A binder for this DNA methylase from Gordonibacter sp. faces a site of mixed chemistry. Aromatic and aliphatic side chains on the target's helices call for burial, while neighbouring acids, arginines and loop backbone need polar partners or water.

Target sequence: MAQKFDVISELYDRACLEIITDPVKWQSFLQTAGRNFKLRFDEQFLLFIQRPDATAVLEIERWNETFERWVNKGAKGIAVFESANRSRQRLIHYFDISDTHESSHSRPVPIWNMKPEYETTVIEALKKCFR

Starting design, a helical minibinder of 85 residues: SHLDEVISDLKGEFKEFEKRFERIKEANTEESLKEFQELYEDLLGFRFTVRKMLPGNERVKDLLEKTTKLIEEAKKRVKIEEAKQ

Backbone model:
């Protein structure tokens, strides 16, 4: 059985080809990337294929330390490459805010909540960041 | 065509990387090391992704060459900033 890194690497390779060949998937990918614009380009593909509805993703330590939010029991992590450098063969895991819950000390999470009428403008701004 | 749109989007992304490089260089702050390191990783991820999306495609050959040159420049900037410590 391939190692976990190899499984995710193969998923990434297939996702890259699949997303580029389908105009609907390409547009959906751009929307996911727009919601999570701080991620590397390679992380965006893995995020899209694993959790296209994600809106704010962080490692569990960041959820705990920065926002005092806790990952729900049984939540599935979103596996991404720790580094874009191929000589580094490690994964890290993100969790979407929807897989976390607040405590009495939780801090507000800055989430981009878009009204539909603004969506085109944000997509155009992200195309400028990706252009 | 759809492929034309994809290639145009990728070229736009590269132009934003160039702008980001120049902004970091011009700002020349204590954060420059971290910012060049992040840009370097982002560029590696971009180049790797384009190679996977469009393997051997001649229409992105120039883009990949320019991306590689910018990667080399970002790496040099990381070393310059590290030496200031």
């Amino acid at each position: 059985m391939a190692q976990k890194f190899d499984v995710i690497s193969e998923l990434y390779d297939r996702a890259c080809l699949e997303i580029i060949t389908d105009p609907v998937k390409w547009q959906s990918f751009l929307q996911t990337a727009g919601r999570n614009f701080k991620l590397r380009f390679d992380e965006q593909f893995l995020l899209f294929i694993q959790r296209p509805d994600a809106t704010a993703v962080l490692e569990i330590e960041r959820w705990n330390e920065t926002f005092e939010r806790w990952v729900n029991k049984g939540a599935k992590g979103i596996a991404v490459f720790e580094s874009a450098n191929r000589s580094r063969q490690r994964l890290i895991h993100y969790f979407d805010i929807s897989d976390t819950h607040e405590s009495s000390h939780s801090r507000p999470v800055p989430i981009w909540n878009m009204k539909p009428e603004y969506e085109t403008t944000v997509i155009e701004a992200l195309k400028k960041c990706f252009r | 065509s759809h492929l034309d749109e994809v290639i145009s989007d990728l070229k736009g992304e590269f132009k934003e990387f160039e702008k980001r490089f120049e902004r970091i260089k011009e700002a020349n702050t204590e954060e420059s090391l971290k910012e060049f390191q992040e840009l370097y990783e982002d560029l590696l991820g971009f180049r790797f992704t384009v190679r996977k999306m469009l393997p051997g495609n001649e229409r992105v050959k120039d883009l990949l060459e320019k991306t590689t040159k910018l990667i080399e420049e970002a790496k040099k900037r990381v070393k310059i900033e590290e030496a200031k410590q």

All structures and outcomes here are computer predictions, not measurements. Each trial mutates the incumbent, the best design so far, and is compared with it.

## Trial 1: positions 16 and 45

Glutamate 16 goes to valine and glycine 45 to glutamine. Glu16, on the binder's first helix, has no steady contact; Gly45, on the second, grazes the target's Tyr12, Phe41, Asp42 and Ala84. Computed binding drops sharply. Val16 stays uninvolved, while Gln45 presses against the target's Arg40, Asp42 and Ala84, and binder Phe48 loses target Arg86. Crowding at 45 is plausible, though not isolated.

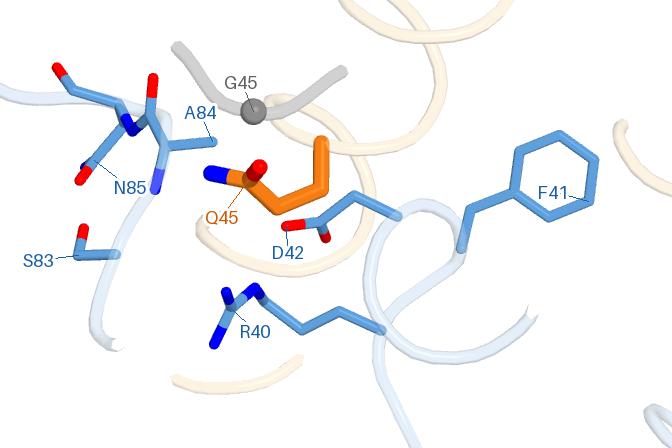
Glycine 45 to glutamine near target Arg40, Asp42 and Ala84, with the old side chain gray, the new one orange and target residues blue. In every panel, a dashed line is a polar contact in that particular model; the description keeps to bonds found in a majority of the models.

## Trial 2: positions 13 and 48

The mutations are glutamate 13 to aspartate and phenylalanine 48 to methionine. Glu13 only brushes target Cys129, whereas Phe48 rests on target Tyr12 and Arg86. The result is a large predicted loss, with no reliable binding arrangement. Losing the ring's flat surface may matter, but the shortened acid could also contribute.

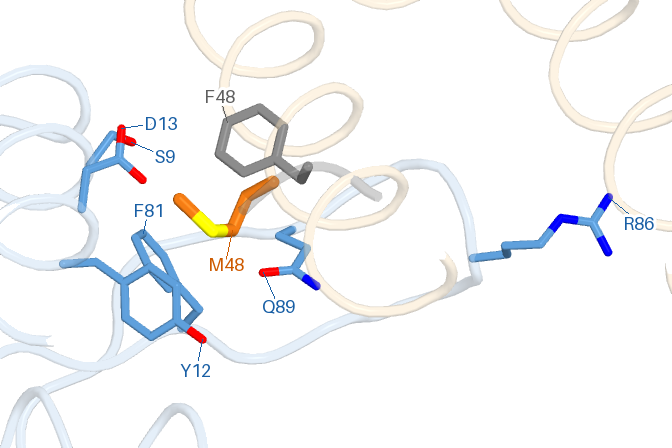
Phenylalanine 48 to methionine beside target Tyr12 and Arg86.

## Trial 3: positions 42 and 52

Aspartate 42 becomes isoleucine and lysine 52 becomes asparagine. Asp42 lies against target Arg40; Lys52 reaches target Cys16 and forms a salt bridge with target Asp13. Predicted affinity falls steeply, and the binder cannot be placed with confidence. Each mutation removes a charge that complements its neighbour on the target, so either could be responsible.

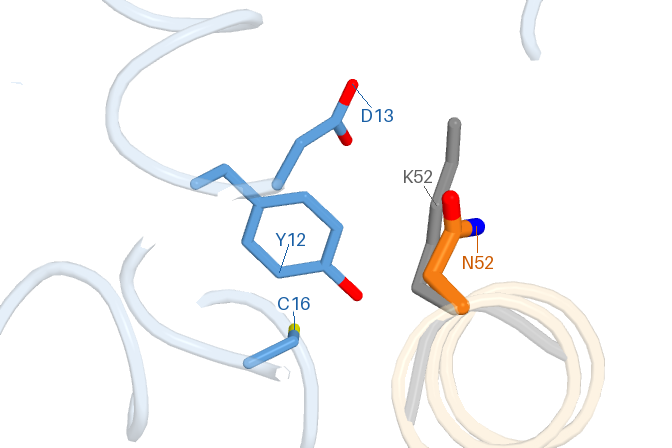
Lysine 52 to asparagine, overlaid on the earlier pose, with target Tyr12, Asp13 and Cys16.

## Trial 4: position 53

This trial changes methionine 53 to glutamine, where the binder's second helix meets the target's Cys16, Ile20, Trp26 and Phe45. The mutation is predicted to weaken binding greatly, leaving no dependable pose. Glutamine is similar in length, but its amide would probably shed water without finding partners in this oily pocket.

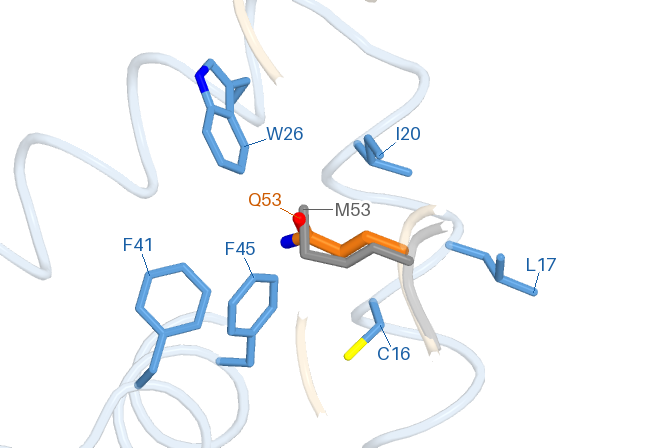
Methionine 53 to glutamine, overlaid on the earlier pose, among target Cys16, Ile20, Trp26 and Phe45.

## Trial 5: positions 2 and 11

On the first helix, histidine 2 goes to phenylalanine and lysine 11 to methionine. His2 hydrogen-bonds to the backbone of target Ile20 and touches Pro23 and Trp26; Lys11 has no lasting contact. Computed binding goes up, and both mutations enter the incumbent. Phe2 covers the target from Ile20 through Pro23, plus Trp26, although binder Glu41 loses its hydrogen bond to target Ser83. Met11 stays off the interface, so broader ring packing is the likelier explanation.

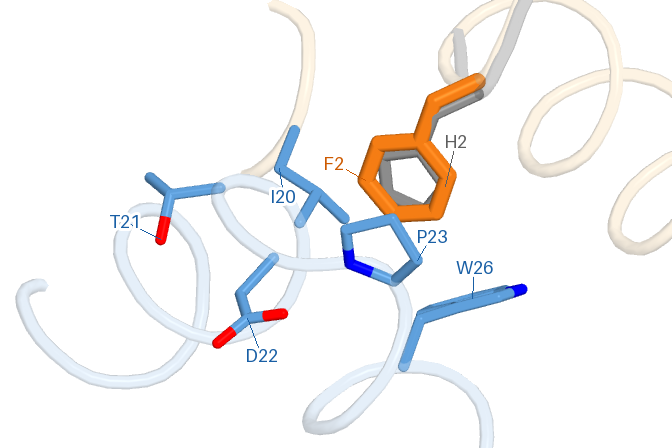
Histidine 2 to phenylalanine against target Ile20, Pro23 and Trp26.

## Trial 6: positions 2 and 46

Phenylalanine 2 becomes glutamate and phenylalanine 46 becomes glutamine, replacing the rings on the target's Ile20 to Trp26 patch and on its Phe41, respectively. The variant comes out far behind in the prediction, and its placement is uncertain. An acid probably suits the largely nonpolar patch poorly, especially beside target Asp22, but this pair cannot apportion the loss.

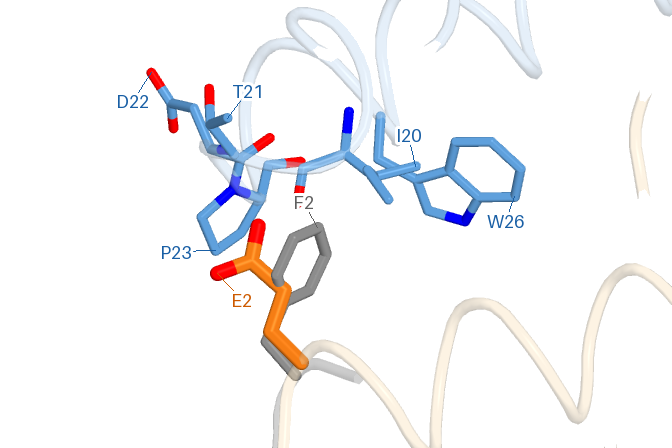
Phenylalanine 2 to glutamate, overlaid on the earlier pose, near target Asp22, Pro23 and Trp26.

## Trial 7: positions 38 and 44

The second helix takes glutamate 38 to serine and leucine 44 to methionine. Glu38 has no regular partner, and Leu44 skims target Ala84. Predicted affinity is essentially unchanged, so the incumbent stays. Met44 reaches target Asn85 and Ser38 remains free; the added loop contact seems to be worth little.

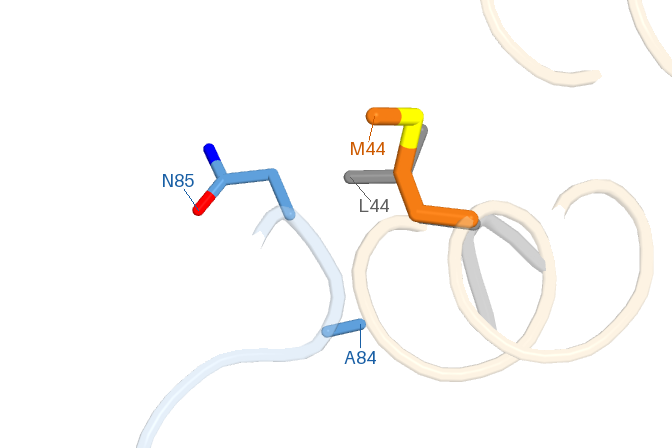
Leucine 44 to methionine beside target Ala84 and Asn85.

## Trial 8: position 13

Glutamate 13, now just within reach of target Phe41, changes to phenylalanine. This brings a predicted gain and is carried forward. Phe13 packs against the target's Leu30 and Phe41, while binder Asp42 and Thr49 gain hydrogen bonds to target Phe41 and Tyr12, respectively. Exchanging a charge for a ring beside hydrophobic residues probably seats both helices better.

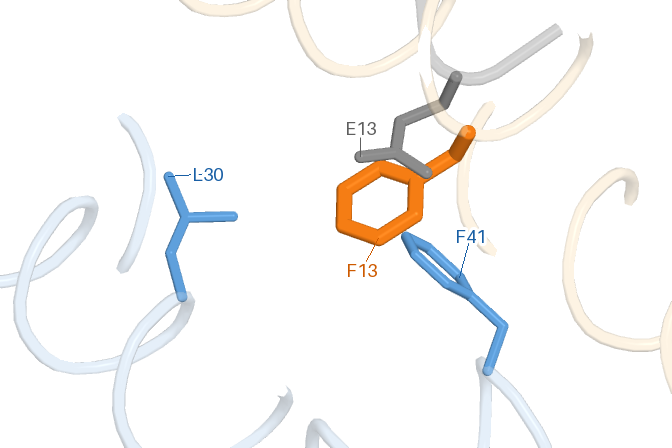
Glutamate 13 to phenylalanine with target Leu30 and Phe41.

## Trial 9: position 6

Next comes valine 6 to aspartate, at a first-helix position facing the target's Ile20 and Trp26. Computed binding goes down heavily. Asp6 touches the same residues, but binder Phe2 loses target Ile20, Asp22 and Trp26. A partly buried carboxylate probably costs hydration and unsettles the neighbouring ring.

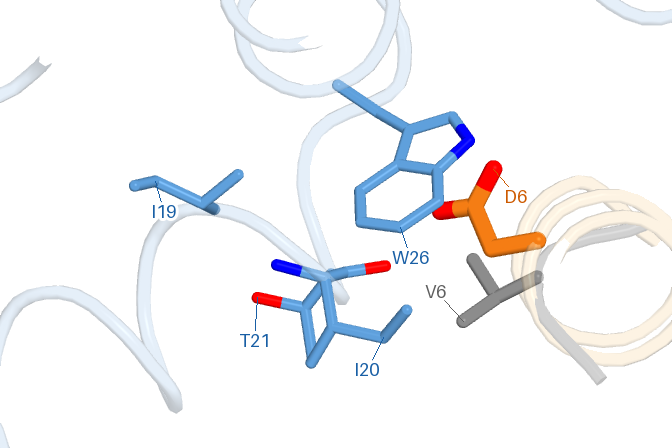
Valine 6 to aspartate beside target Ile20 and Trp26.

## Trial 10: positions 17 and 48

Phenylalanine 17 goes to lysine and phenylalanine 48 to arginine. Phe17 makes no consistent contact, while Phe48 leans on target Tyr12 and Arg86. The pair comes out ahead in the prediction and becomes the incumbent. Lys17 grazes target Phe41. Arg48 hydrogen-bonds to the backbone of target Ala84 and packs against Arg86 despite their like charges. Its flat guanidinium may replace the ring's surface while adding a polar anchor, though binder Phe13 also gains target Phe29, and neither mutation is tested alone.

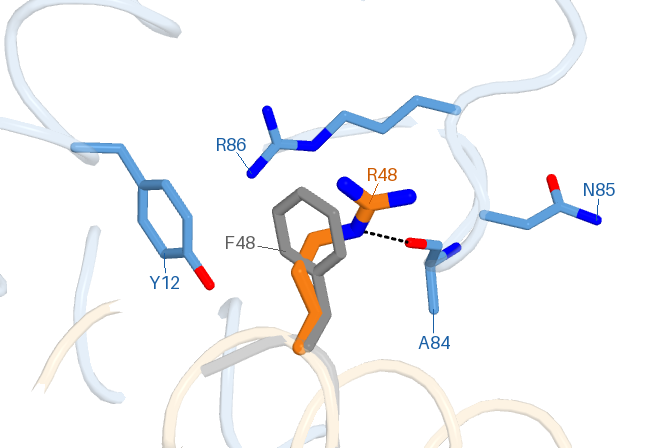
Phenylalanine 48 to arginine near target Tyr12, Ala84 and Arg86.

## Trial 11: position 13

The mutation is phenylalanine 13 to leucine, in a pocket of target Phe29, Leu30, Ala33, Phe41 and Leu126. Computed binding holds about level, and Phe13 is retained. Leu13 keeps only Phe41 and Leu126, suggesting that nonpolar character matters more than filling the whole pocket.

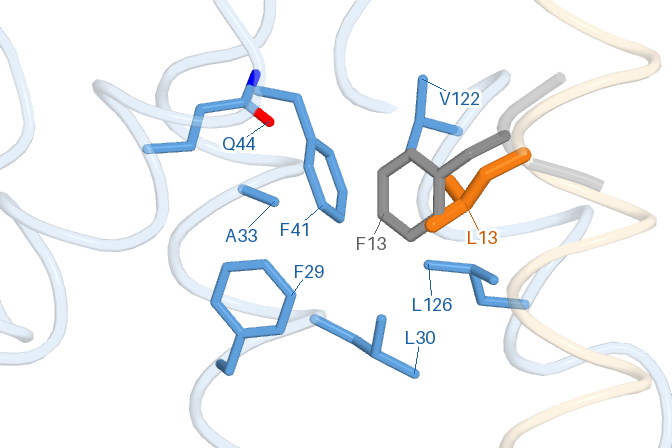
Phenylalanine 13 to leucine among target Phe29, Leu30, Phe41 and Leu126.

## Trial 12: positions 42 and 46

Aspartate 42 becomes glutamine and phenylalanine 46 becomes leucine. Asp42 touches target Arg40 and hydrogen-bonds to the backbone of target Phe41, whose ring Phe46 contacts. Predicted affinity decreases. Gln42 still meets Arg40 and Leu46 still meets Phe41, but the hydrogen bond is gone. Losing that bond and the negative charge may explain the result, although leucine could share responsibility.

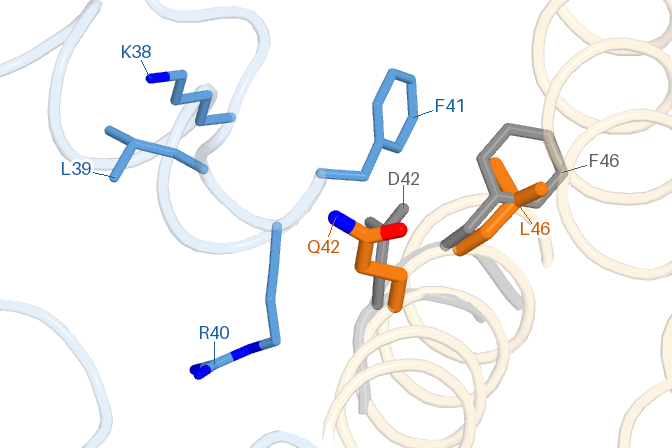
Aspartate 42 to glutamine and phenylalanine 46 to leucine beside target Arg40 and Phe41.

## Trial 13: positions 6 and 45

This trial combines valine 6 to lysine with glycine 45 to lysine. Val6 rests on target Trp26, and Gly45 sits close to target Tyr12, Asp42 and Ala84. A large predicted loss follows. Lys6 contacts Ile20 and Trp26 and hydrogen-bonds to the Ile20 backbone; Lys45 meets target Asp42, while binder Arg48 loses Ala84 and Arg86. Charge at 6 and bulk at 45 are both suspects, echoing trials 9 and 1.

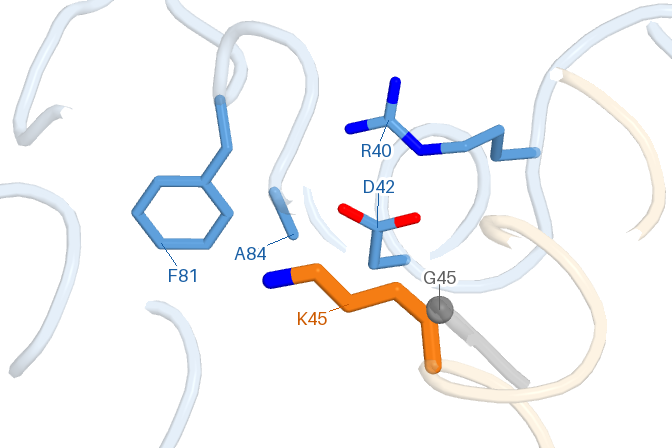
Glycine 45 to lysine near target Arg40, Asp42 and Ala84.

## Trial 14: position 9

Aspartate 9, which hydrogen-bonds to target Trp26 and touches Leu30 and Phe130, goes to asparagine. The prediction hardly moves, and the incumbent stands. Asn9 gives up Phe130 but keeps Leu30 and the hydrogen bond, so a neutral acceptor appears sufficient.

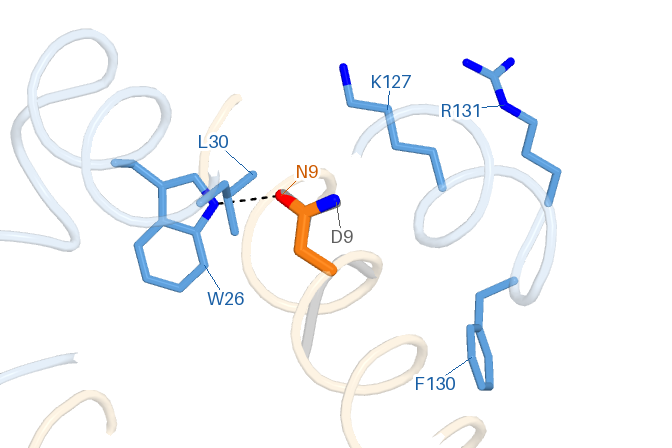
Aspartate 9 to asparagine with target Trp26, Leu30 and Phe130.

## Trial 15: positions 5 and 46

Glutamate 5 becomes threonine and phenylalanine 46 becomes glutamine. Glu5 has no stable partner; Phe46 lies against target Phe41. There is no clear predicted gain or loss, and neither mutation is kept. Thr5 remains free, Gln46 still contacts Phe41, and binder Leu10 joins it there. The ring at 46 thus seems dispensable, which shifts suspicion toward Glu2 in trial 6 and Gln42 in trial 12.

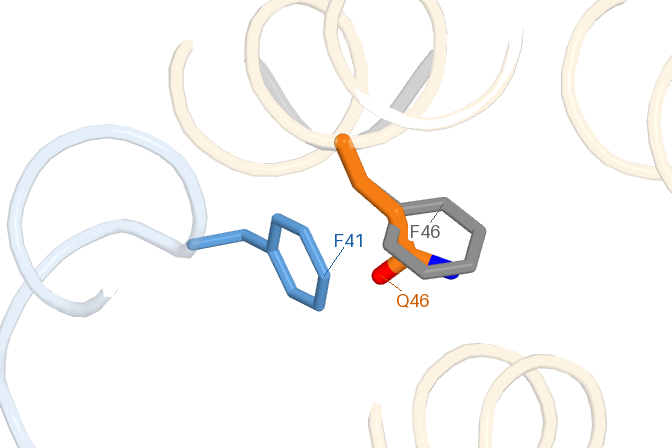
Phenylalanine 46 to glutamine against target Phe41.

## Trial 16: positions 13 and 49

The mutations are phenylalanine 13 to tyrosine and threonine 49 to proline. Phe13 occupies its hydrophobic pocket, while Thr49 hydrogen-bonds to target Tyr12 and touches target Phe41. Together they are predicted to weaken binding. Tyr13 retains only Phe41; Pro49 meets target Phe41 and Phe45 but loses the bonds to Tyr12. The hydroxyl may suit the pocket poorly, and proline may distort the second helix.

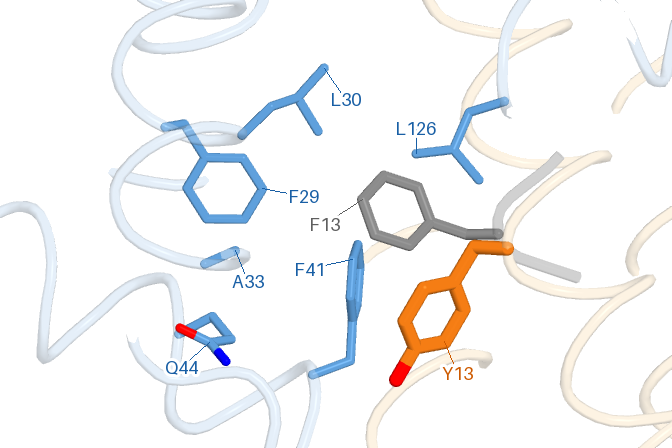
Phenylalanine 13 to tyrosine among target Phe29, Leu30, Phe41 and Leu126.

## What the predictions favor

The best design is the incumbent from trial 10, carrying Phe2, Met11, Phe13, Lys17 and Arg48. Its computed binding far exceeds that of the start, and its interface is confidently modelled.

Final sequence: SFLDEVISDLMGFFKEKEKRFERIKEANTEESLKEFQELYEDLLGFRRTVRKMLPGNERVKDLLEKTTKLIEEAKKRVKIEEAKQ

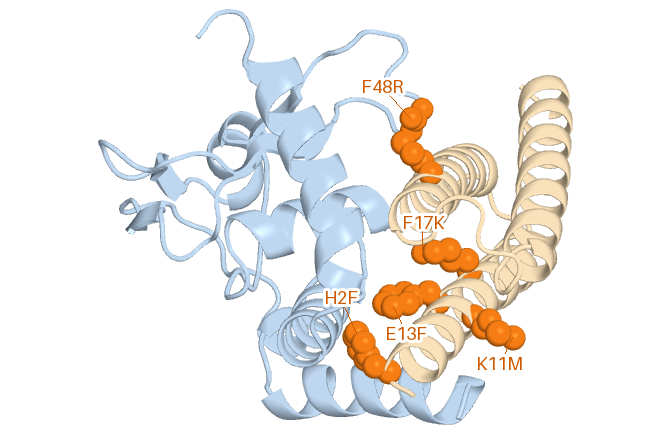
The final complex, with the target pale blue, the binder pale orange and side chains that differ from the start as orange spheres.

The predictions favor nonpolar coverage around the target's Ile20, Trp26 and Phe41: a ring at binder position 2, valine at 6, phenylalanine or leucine at 13, and methionine at 53. Around that core they favor an acceptor at 9 for target Trp26 and, on evidence from paired mutations, Asp42 by target Arg40, Arg48 at the Ala84 backbone, Thr49 at Tyr12 and Lys52 opposite Asp13. Position 46 appears tolerant.

The clearest things to avoid are an acid at 6 and a polar amide at 53. Paired trials also argue against an acid at 2, lysine at 6, long side chains in place of Gly45, and tyrosine at 13 together with proline at 49.